The target is ribonuclease HII from Dichelobacter nodosus.

Target sequence: MIAGVDEAGRGAWIGNVVAAAVILPNDYDLPDLTDSKKLSAAKRERLCAAIYEQAIAVACAWCSPEEIDQLNIHYATLCAMKKAVITLKVAPTEVLIDGKFAPELPFPTRTIIGGDALEPAISAASIVAKVTRDKQMIALDALYPDYGFAAHKGYGTQKHQQALRQFGVLPLHRRSYAPIAALLKNNKK

Starting binder sequence: MSESEEESQLYRMKLQDEIYSLALKAKKSKSPKVKKNSKKLREIHEKFMFNEMSAEETVKELKEIVL

Structure prediction before any mutation:
Amino acid sequence: MIAGVDEAGRGAWIGNVVAAAVILPNDYDLPDLTDSKKLSAAKRERLCAAIYEQAIAVACAWCSPEEIDQLNIHYATLCAMKKAVITLKVAPTEVLIDGKFAPELPFPTRTIIGGDALEPAISAASIVAKVTRDKQMIALDALYPDYGFAAHKGYGTQKHQQALRQFGVLPLHRRSYAPIAALLKNNKK
Amino acid sequence: MSESEEESQLYRMKLQDEIYSLALKAKKSKSPKVKKNSKKLREIHEKFMFNEMSAEETVKELKEIVL
Repeated sequence: MIAGVDEAGRGAWIGNVVAAAVILPNDYDLPDLTDSKKLSAAKRERLCAAIYEQAIAVACAWCSPEEIDQLNIHYATLCAMKKAVITLKVAPTEVLIDGKFAPELPFPTRTIIGGDALEPAISAASIVAKVTRDKQMIALDALYPDYGFAAHKGYGTQKHQQALRQFGVLPLHRRSYAPIAALLKNNKK
Repeated sequence: MSESEEESQLYRMKLQDEIYSLALKAKKSKSPKVKKNSKKLREIHEKFMFNEMSAEETVKELKEIVL
């Protein structure tokens, strides 16, 4: 039982950093898995649904902007990954983490640089994390429609910067991120 | 993480998803009543995310949302 783990949203200026853990069966049928970054949003959502249908287990977890500000993004990402693995309804026999660093886990664990391209379980986790976080950002766009979150997903685009200057820093902005901290020094908040 | 903490996190994630679902429904609506819910949902979301409202209080507040 191998669990793959990946995250989404480390570079965004607002919202959660999201991690997913996925255990795939030996006989899954997920043909788009290796080209997931090239998929349209609609195809990625269908792939995510197929992962939920075929996986032995899927778990998602995240760390909030407040947790990111308290821990920093590196440790908040590891925390989200740990939460996702611990939440799995099926205990893995090994955990494969995308990247260079792994959280402390009660299971045998390996890190795999570029693992989302190399390991099917990590690739599935990358899809689940991305789709989950994108959905959160689309919902946040509904709550705060003037910032462009549905398009830029909270990343520091020109549109996001313009909205910050015009409408200000929101409660869910990551206050420890340099562009946000700079705005807070110039404005009361 | 203990089993109680895992269940609490799962419940909080489910409730956050419910707030998001209601926000999307409110945005698509043409009703002035439902548009007023967007501000209330924003307030509920902020208080919940910053632990200013419990999950139980949040459920009660969400039940008052008209769609």

All structures and changes in binding described here are computational predictions, and none has been measured at the bench.

Trial 1 introduces M1V and M49E into the starting design, which serves as the reference until a variant improves on it. The pair brings a large predicted loss. In the reference, binder Met1 lies in a loop and only grazes target Lys83 and Ile86, while Met49, on the binder's second helix, rests against target Leu172. The variant cannot be placed reliably on the target, so its contacts are unknown. A charged glutamate probably suits the leucine poorly, although the two mutations cannot be judged separately. Neither is kept.

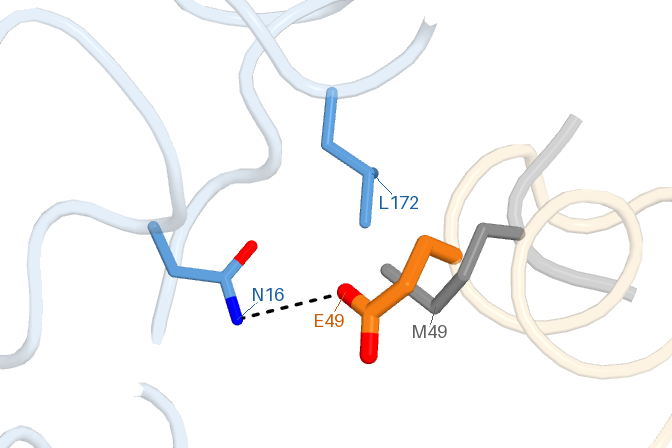
The M49E mutation near target Asn16 and Leu172, with the old side chain in gray, the new one in orange and target residues in blue. Only one of the repeated predictions is pictured each time, with dashes for its possible hydrogen bonds; the text counts only contacts that most of the models share.

Trial 2 combines Q16R and A23S, both on the first helix. This variant is expected to be a much weaker binder and is discarded. Binder Gln16 lies against target Trp62 and hydrogen bonds to it, and binder Ala23 touches target Leu143. No dependable complex emerges after the changes. Arginine may be too long to reproduce the hydrogen bond, and serine brings a hydroxyl to a nonpolar contact, so either could be responsible.

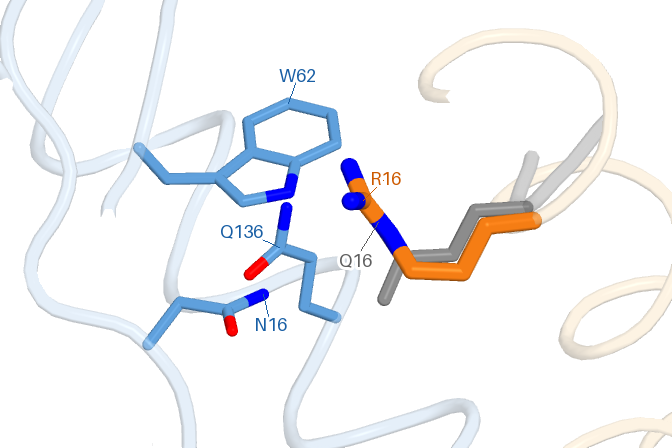
Q16R beside target Asn16, Trp62 and Gln136, with the variant superimposed on the earlier design's pose.

Trial 3 makes the single mutation M13I, which is predicted to be strongly deleterious. Met13, on the binder's first helix, contacts Ala61 and Trp62 in a target strand, whereas the isoleucine variant has no well-defined binding mode. Both residues are hydrophobic, which points to shape as the problem: isoleucine branches next to the backbone and may fit awkwardly against the strand. The reference is unchanged.

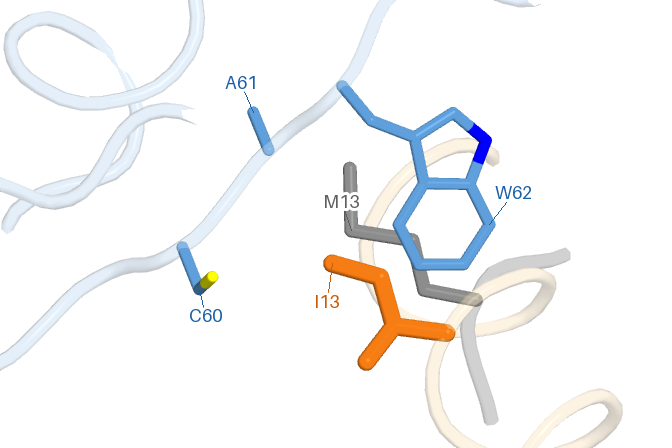
M13I and the neighboring target residues Cys60, Ala61 and Trp62.

In trial 4, L10I and A23L are made together, and the variant underperforms badly in silico. On the binder's first helix, Leu10 normally meets target Thr87 and Ala23 meets target Leu143. With the mutations, the binder's placement becomes uncertain. Leucine may be too bulky for the space that alanine occupies, but the altered branching at position 10 could also contribute. Both mutations are dropped.

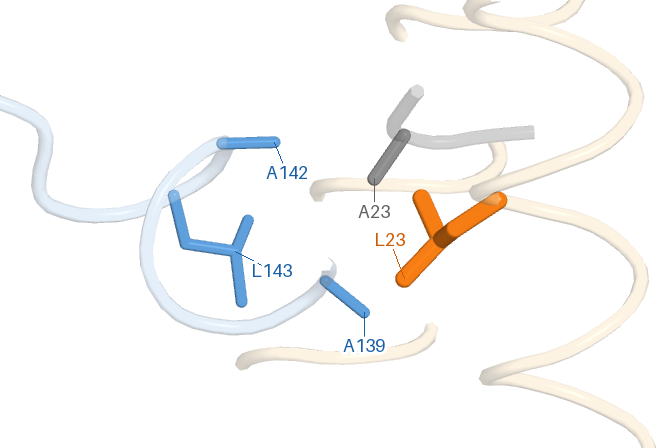
A23L with target Ala139, Ala142 and Leu143.

Trial 5 pairs Q16L with E46D. The result is a large predicted loss, and the pair is rejected. In the reference, binder Gln16 hydrogen bonds to target Trp62, while Glu46 on the binder's second helix hydrogen bonds to target Tyr144 and leans on Pro171. The variant gives no trustworthy structure of the complex. Leucine's side chain cannot form hydrogen bonds and aspartate has less reach than glutamate, but this trial alone cannot say which matters.

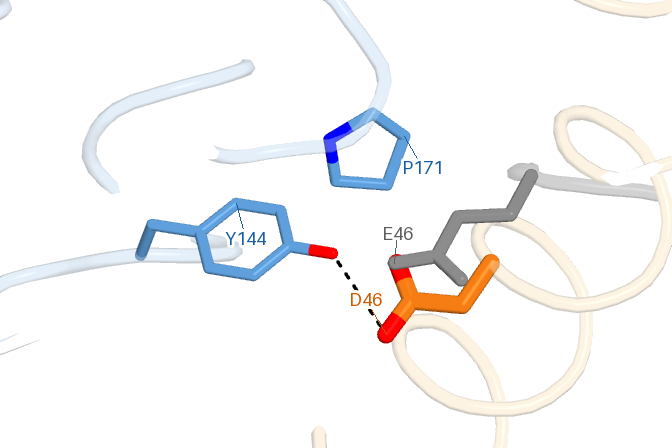
E46D next to target Tyr144 and Pro171.

Trial 6 pairs Y20F with E46D. This variant is expected to be a stronger binder. Phe20, on the binder's first helix, keeps the tyrosine's contacts with target Gln136 and Ala139 and also reaches Leu172. Binder Asp46 retains the hydrogen bond to target Tyr144 but loses touch with Pro171, and binder Gln16 gains a hydrogen bond to target Asn16. Removing the ring's hydroxyl may suit a largely nonpolar patch, though the credit cannot be assigned to either mutation. Since E46D is tolerated here, Q16L becomes the likelier cause of the loss in trial 5. Y20F and E46D both pass into the new reference.

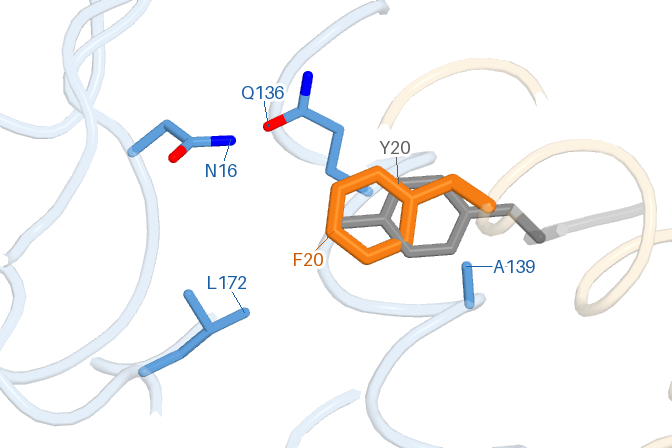
Y20F among target Asn16, Gln136, Ala139 and Leu172.

Trial 7 tests R42L on the second helix. It is predicted to be highly deleterious and is not retained. Binder Arg42 lies along target Leu143 and Tyr144, and with leucine in its place the complex is no longer predicted with confidence. Although leucine looks like a natural partner for these residues, the site may depend on arginine's length or its charged tip.

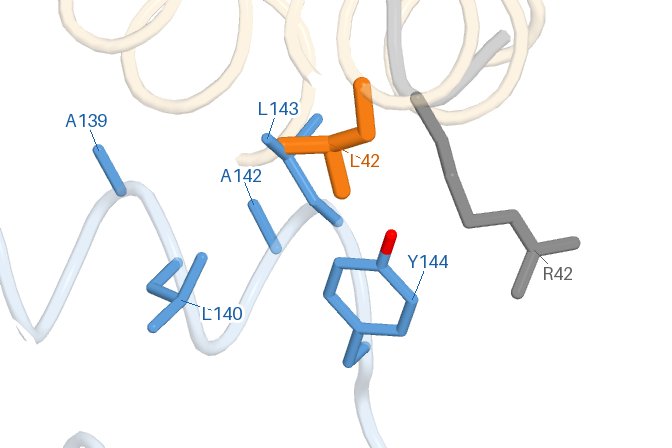
R42L near target Leu140, Leu143 and Tyr144, with the variant overlaid on the earlier design's pose.

Trial 8 shortens a first-helix side chain with L24V, which is predicted to be about neutral. Binder Leu24 touches target Ile138 and Ala139, whereas valine reaches only Ala139. Elsewhere, binder Phe20 picks up a contact with target Leu143, and the salt bridge between binder Lys27 and target Asp141 disappears. These shifts may offset one another. With no clear advantage to valine, the reference keeps Leu24.

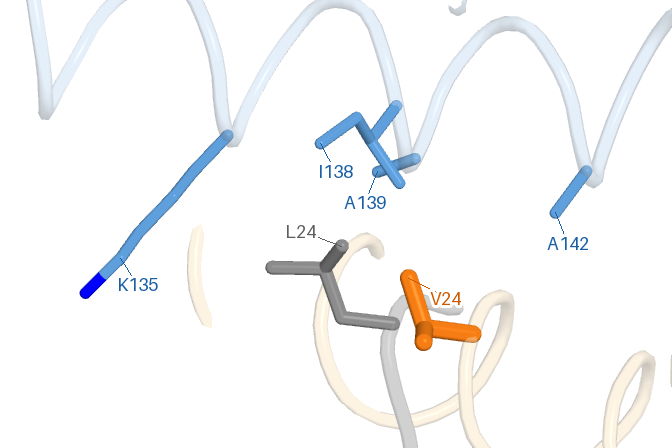
L24V alongside target Lys135, Ile138, Ala139 and Ala142.

Trial 9 introduces M13N and yields a large predicted gain. Where binder Met13 rests on target Ala61 and Trp62, asparagine stays against Trp62 and forms a hydrogen bond to its backbone. Binder Leu10 also comes into contact with target Ile86. A strand can expose backbone groups that need a polar partner, and a short amide plausibly satisfies one here as neither methionine nor isoleucine can. M13N is carried forward with Y20F and E46D.

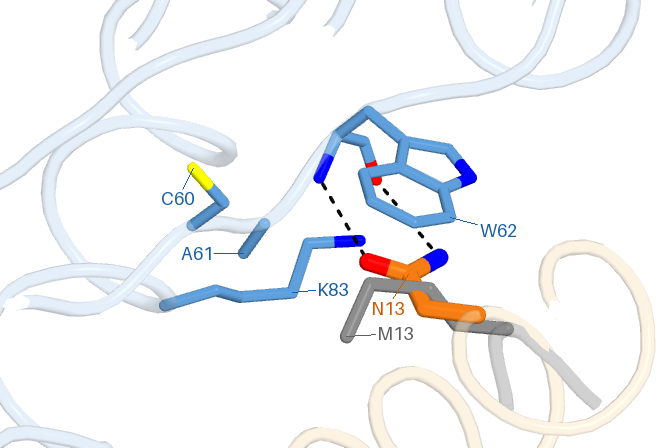
M13N with target Cys60, Ala61, Trp62 and Lys83.

In trial 10, the mutation is K27I, and the variant is expected to be a far weaker binder. Lys27, on the binder's first helix, forms a salt bridge with target Asp141 and touches Ala142. Isoleucine cannot pair with a charge, and no reliable arrangement of the two proteins is found. The salt bridge also vanishes in trial 8 at no clear cost, however, so the short, branched shape of isoleucine may be part of the problem. Lys27 stays.

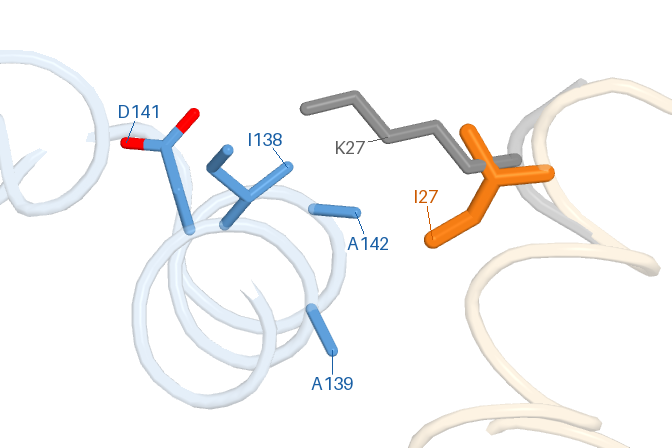
K27I facing target Ile138, Ala139, Asp141 and Ala142.

Trial 11 places E6L near the start of the first helix. The variant outperforms the reference in silico. Binder Glu6 makes a salt bridge with target Lys82 and contacts Ile86; leucine gives up the bridge and settles against Lys83 and Ile86. Binder Gln9 gains contact with target Lys83 and binder Asp46 with target Pro171, while binder Leu10 leaves target Ile86. Nonpolar packing against isoleucine and the hydrocarbon stem of lysine seems to be worth more here than the charge pair. E6L joins the reference.

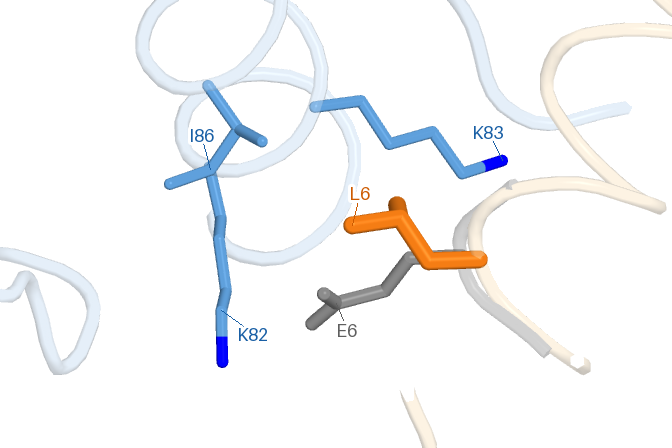
E6L beside target Lys82, Lys83 and Ile86.

Trial 12 removes a methyl group with A23G, and the outcome is a predicted loss. Binder Ala23 sits against target Leu143, but glycine makes only glancing contact with Ala142 and Leu143. A new contact between binder Phe20 and target Leu143 apparently fails to compensate. The methyl group probably fills a small space at the interface, and glycine's flexibility may also destabilize the helix. Alanine is retained.

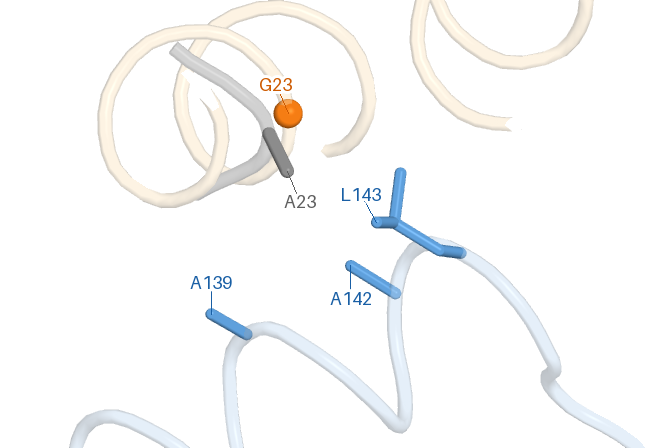
A23G opposite target Ala139, Ala142 and Leu143.

Trial 13 combines L6I and N13K, which together are predicted to be severely deleterious. In the reference, binder Leu6 contacts target Lys83 and Ile86, and binder Asn13 bonds to the backbone of target Trp62. The variant's position is too uncertain for contacts to be read. Lysine probably cannot mimic the short amide and may be repelled by target Lys83, although an effect of isoleucine at position 6 cannot be excluded. Neither mutation is adopted.

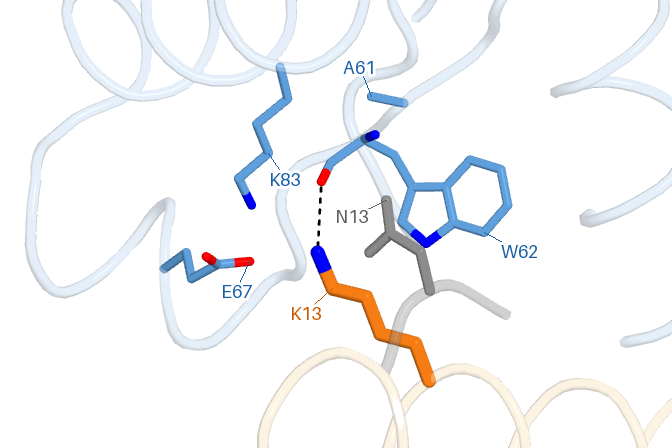
N13K among target Ala61, Trp62, Glu67 and Lys83.

Trial 14 examines Q16T, which underperforms by a wide margin in silico. Binder Gln16 hydrogen bonds to target Asn16 and Trp62, whereas threonine makes no lasting contact with the target. Threonine is polar but evidently too short to span the gap. Together with the paired mutations to arginine and leucine, this suggests that the position needs both the reach and the amide of glutamine, which remains in place.

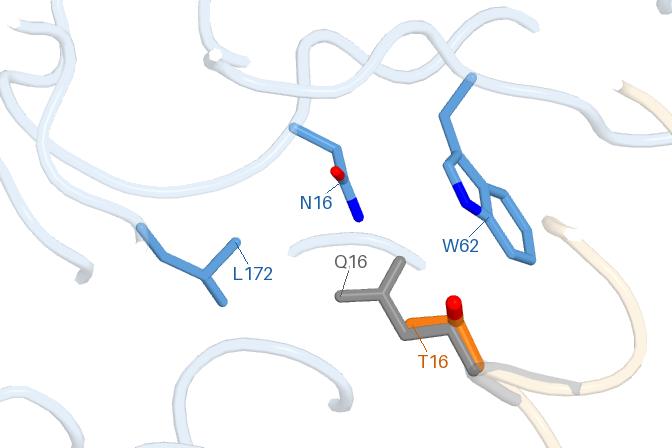
Q16T with target Asn16, Trp62 and Leu172.

Trial 15 exchanges a ring for a flexible chain with F20M. A large predicted loss follows. Binder Phe20 lies against target Gln136 and Ala139, and methionine preserves only the contact with Ala139. Because tyrosine and phenylalanine both cover Gln136, a broad, rigid aromatic ring appears to matter more than hydrophobicity alone. The reference keeps Phe20.

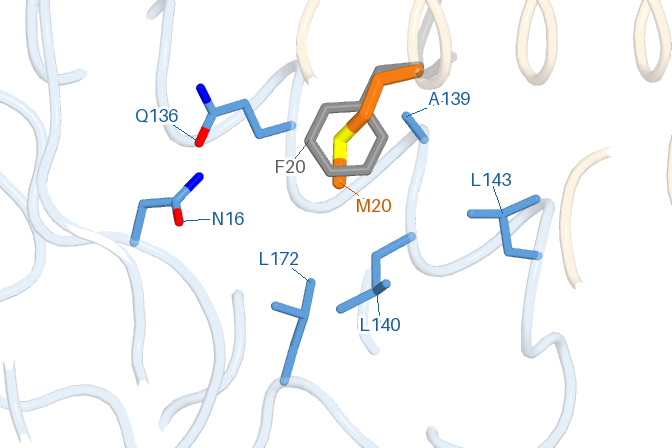
F20M surrounded by target Asn16, Gln136, Ala139, Leu140, Leu143 and Leu172.

Trial 16 makes L24I, and predicted binding is essentially unchanged. Like valine before it, isoleucine at binder position 24 holds the contact with target Ala139 and gives up the one with Ile138. The agreement between the two variants suggests that touching Ile138 contributes little. The mutation is not carried forward.

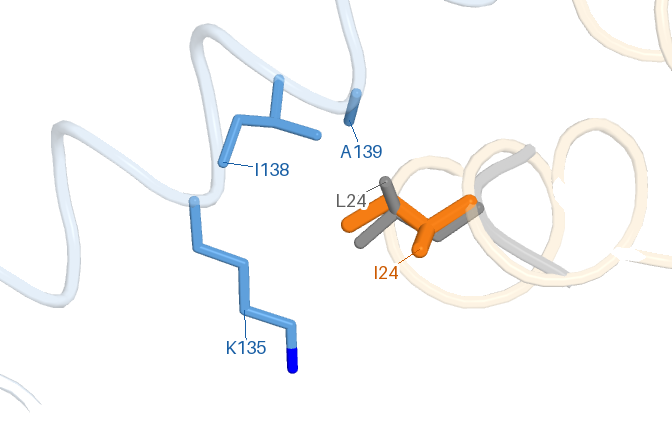
L24I next to target Lys135, Ile138 and Ala139.

Trial 17 enlarges a second-helix residue with H45W, and the variant is expected to be a weaker binder. Binder His45 touches target Leu143 and Leu172, while tryptophan touches only Leu143. Binder Met49 gains contact with target Tyr144, but the binder loses the Lys27 salt bridge to target Asp141, the Arg42 contact with target Tyr144 and the Asp46 contact with target Pro171. Such scattered changes suggest that the larger ring nudges the binder out of position. His45 is retained.

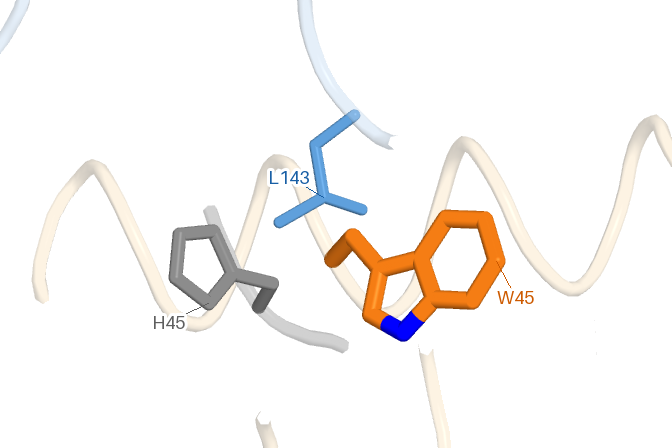
H45W near target Leu143, with the old binder superimposed on the new pose.

The best design overall is the reference established in trial 11. It carries E6L, M13N, Y20F and E46D, has a confidently modelled interface, and is expected to be a much stronger binder than the starting design.

Final binder sequence: MSESELESQLYRNKLQDEIFSLALKAKKSKSPKVKKNSKKLREIHDKFMFNEMSAEETVKELKEIVL

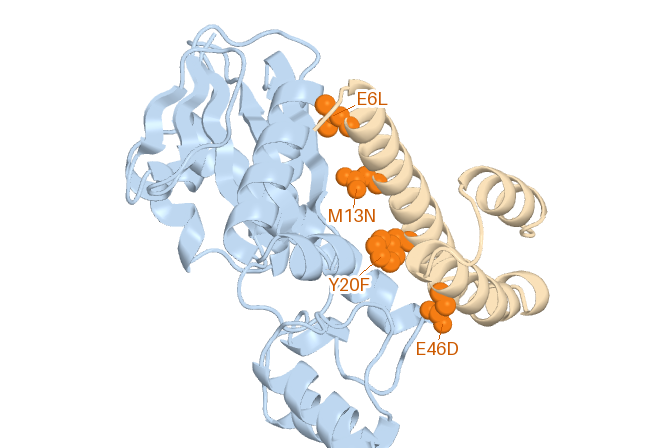
The whole final complex, with the target in pale blue, the binder in pale orange and the side chains that differ from the start as orange spheres.

Against this target, the predictions favor a first helix that offers precisely sized polar groups around target Trp62 and mostly nonpolar ones on either side. Binder Asn13 bonds to the backbone of that tryptophan, and binder Gln16 reaches both it and target Asn16. Toward one end, leucine at binder position 6 suits target Lys83 and Ile86. Toward the other, the preferred binder residues are an aromatic ring at 20 against target Gln136 and Ala139, alanine at 23 against target Leu143, and lysine at 27 beside target Asp141. Position 24 accepts leucine, valine or isoleucine about equally.

On the binder's second helix, the predictions favor keeping Arg42 and the modest ring of His45 against target Leu143, an acidic residue at 46 to hydrogen bond with target Tyr144, and, less certainly, nonpolar Met49 on target Leu172. They argue against isoleucine at 13, a shorter side chain at 16, loss of the ring at 20, glycine at 23, tryptophan at 45, and replacement of the long basic residues at 27 and 42 with branched hydrophobic ones. Arginine or leucine at 16, serine or leucine at 23, lysine at 13 and glutamate at 49 also look unfavorable, although each appears only alongside another mutation.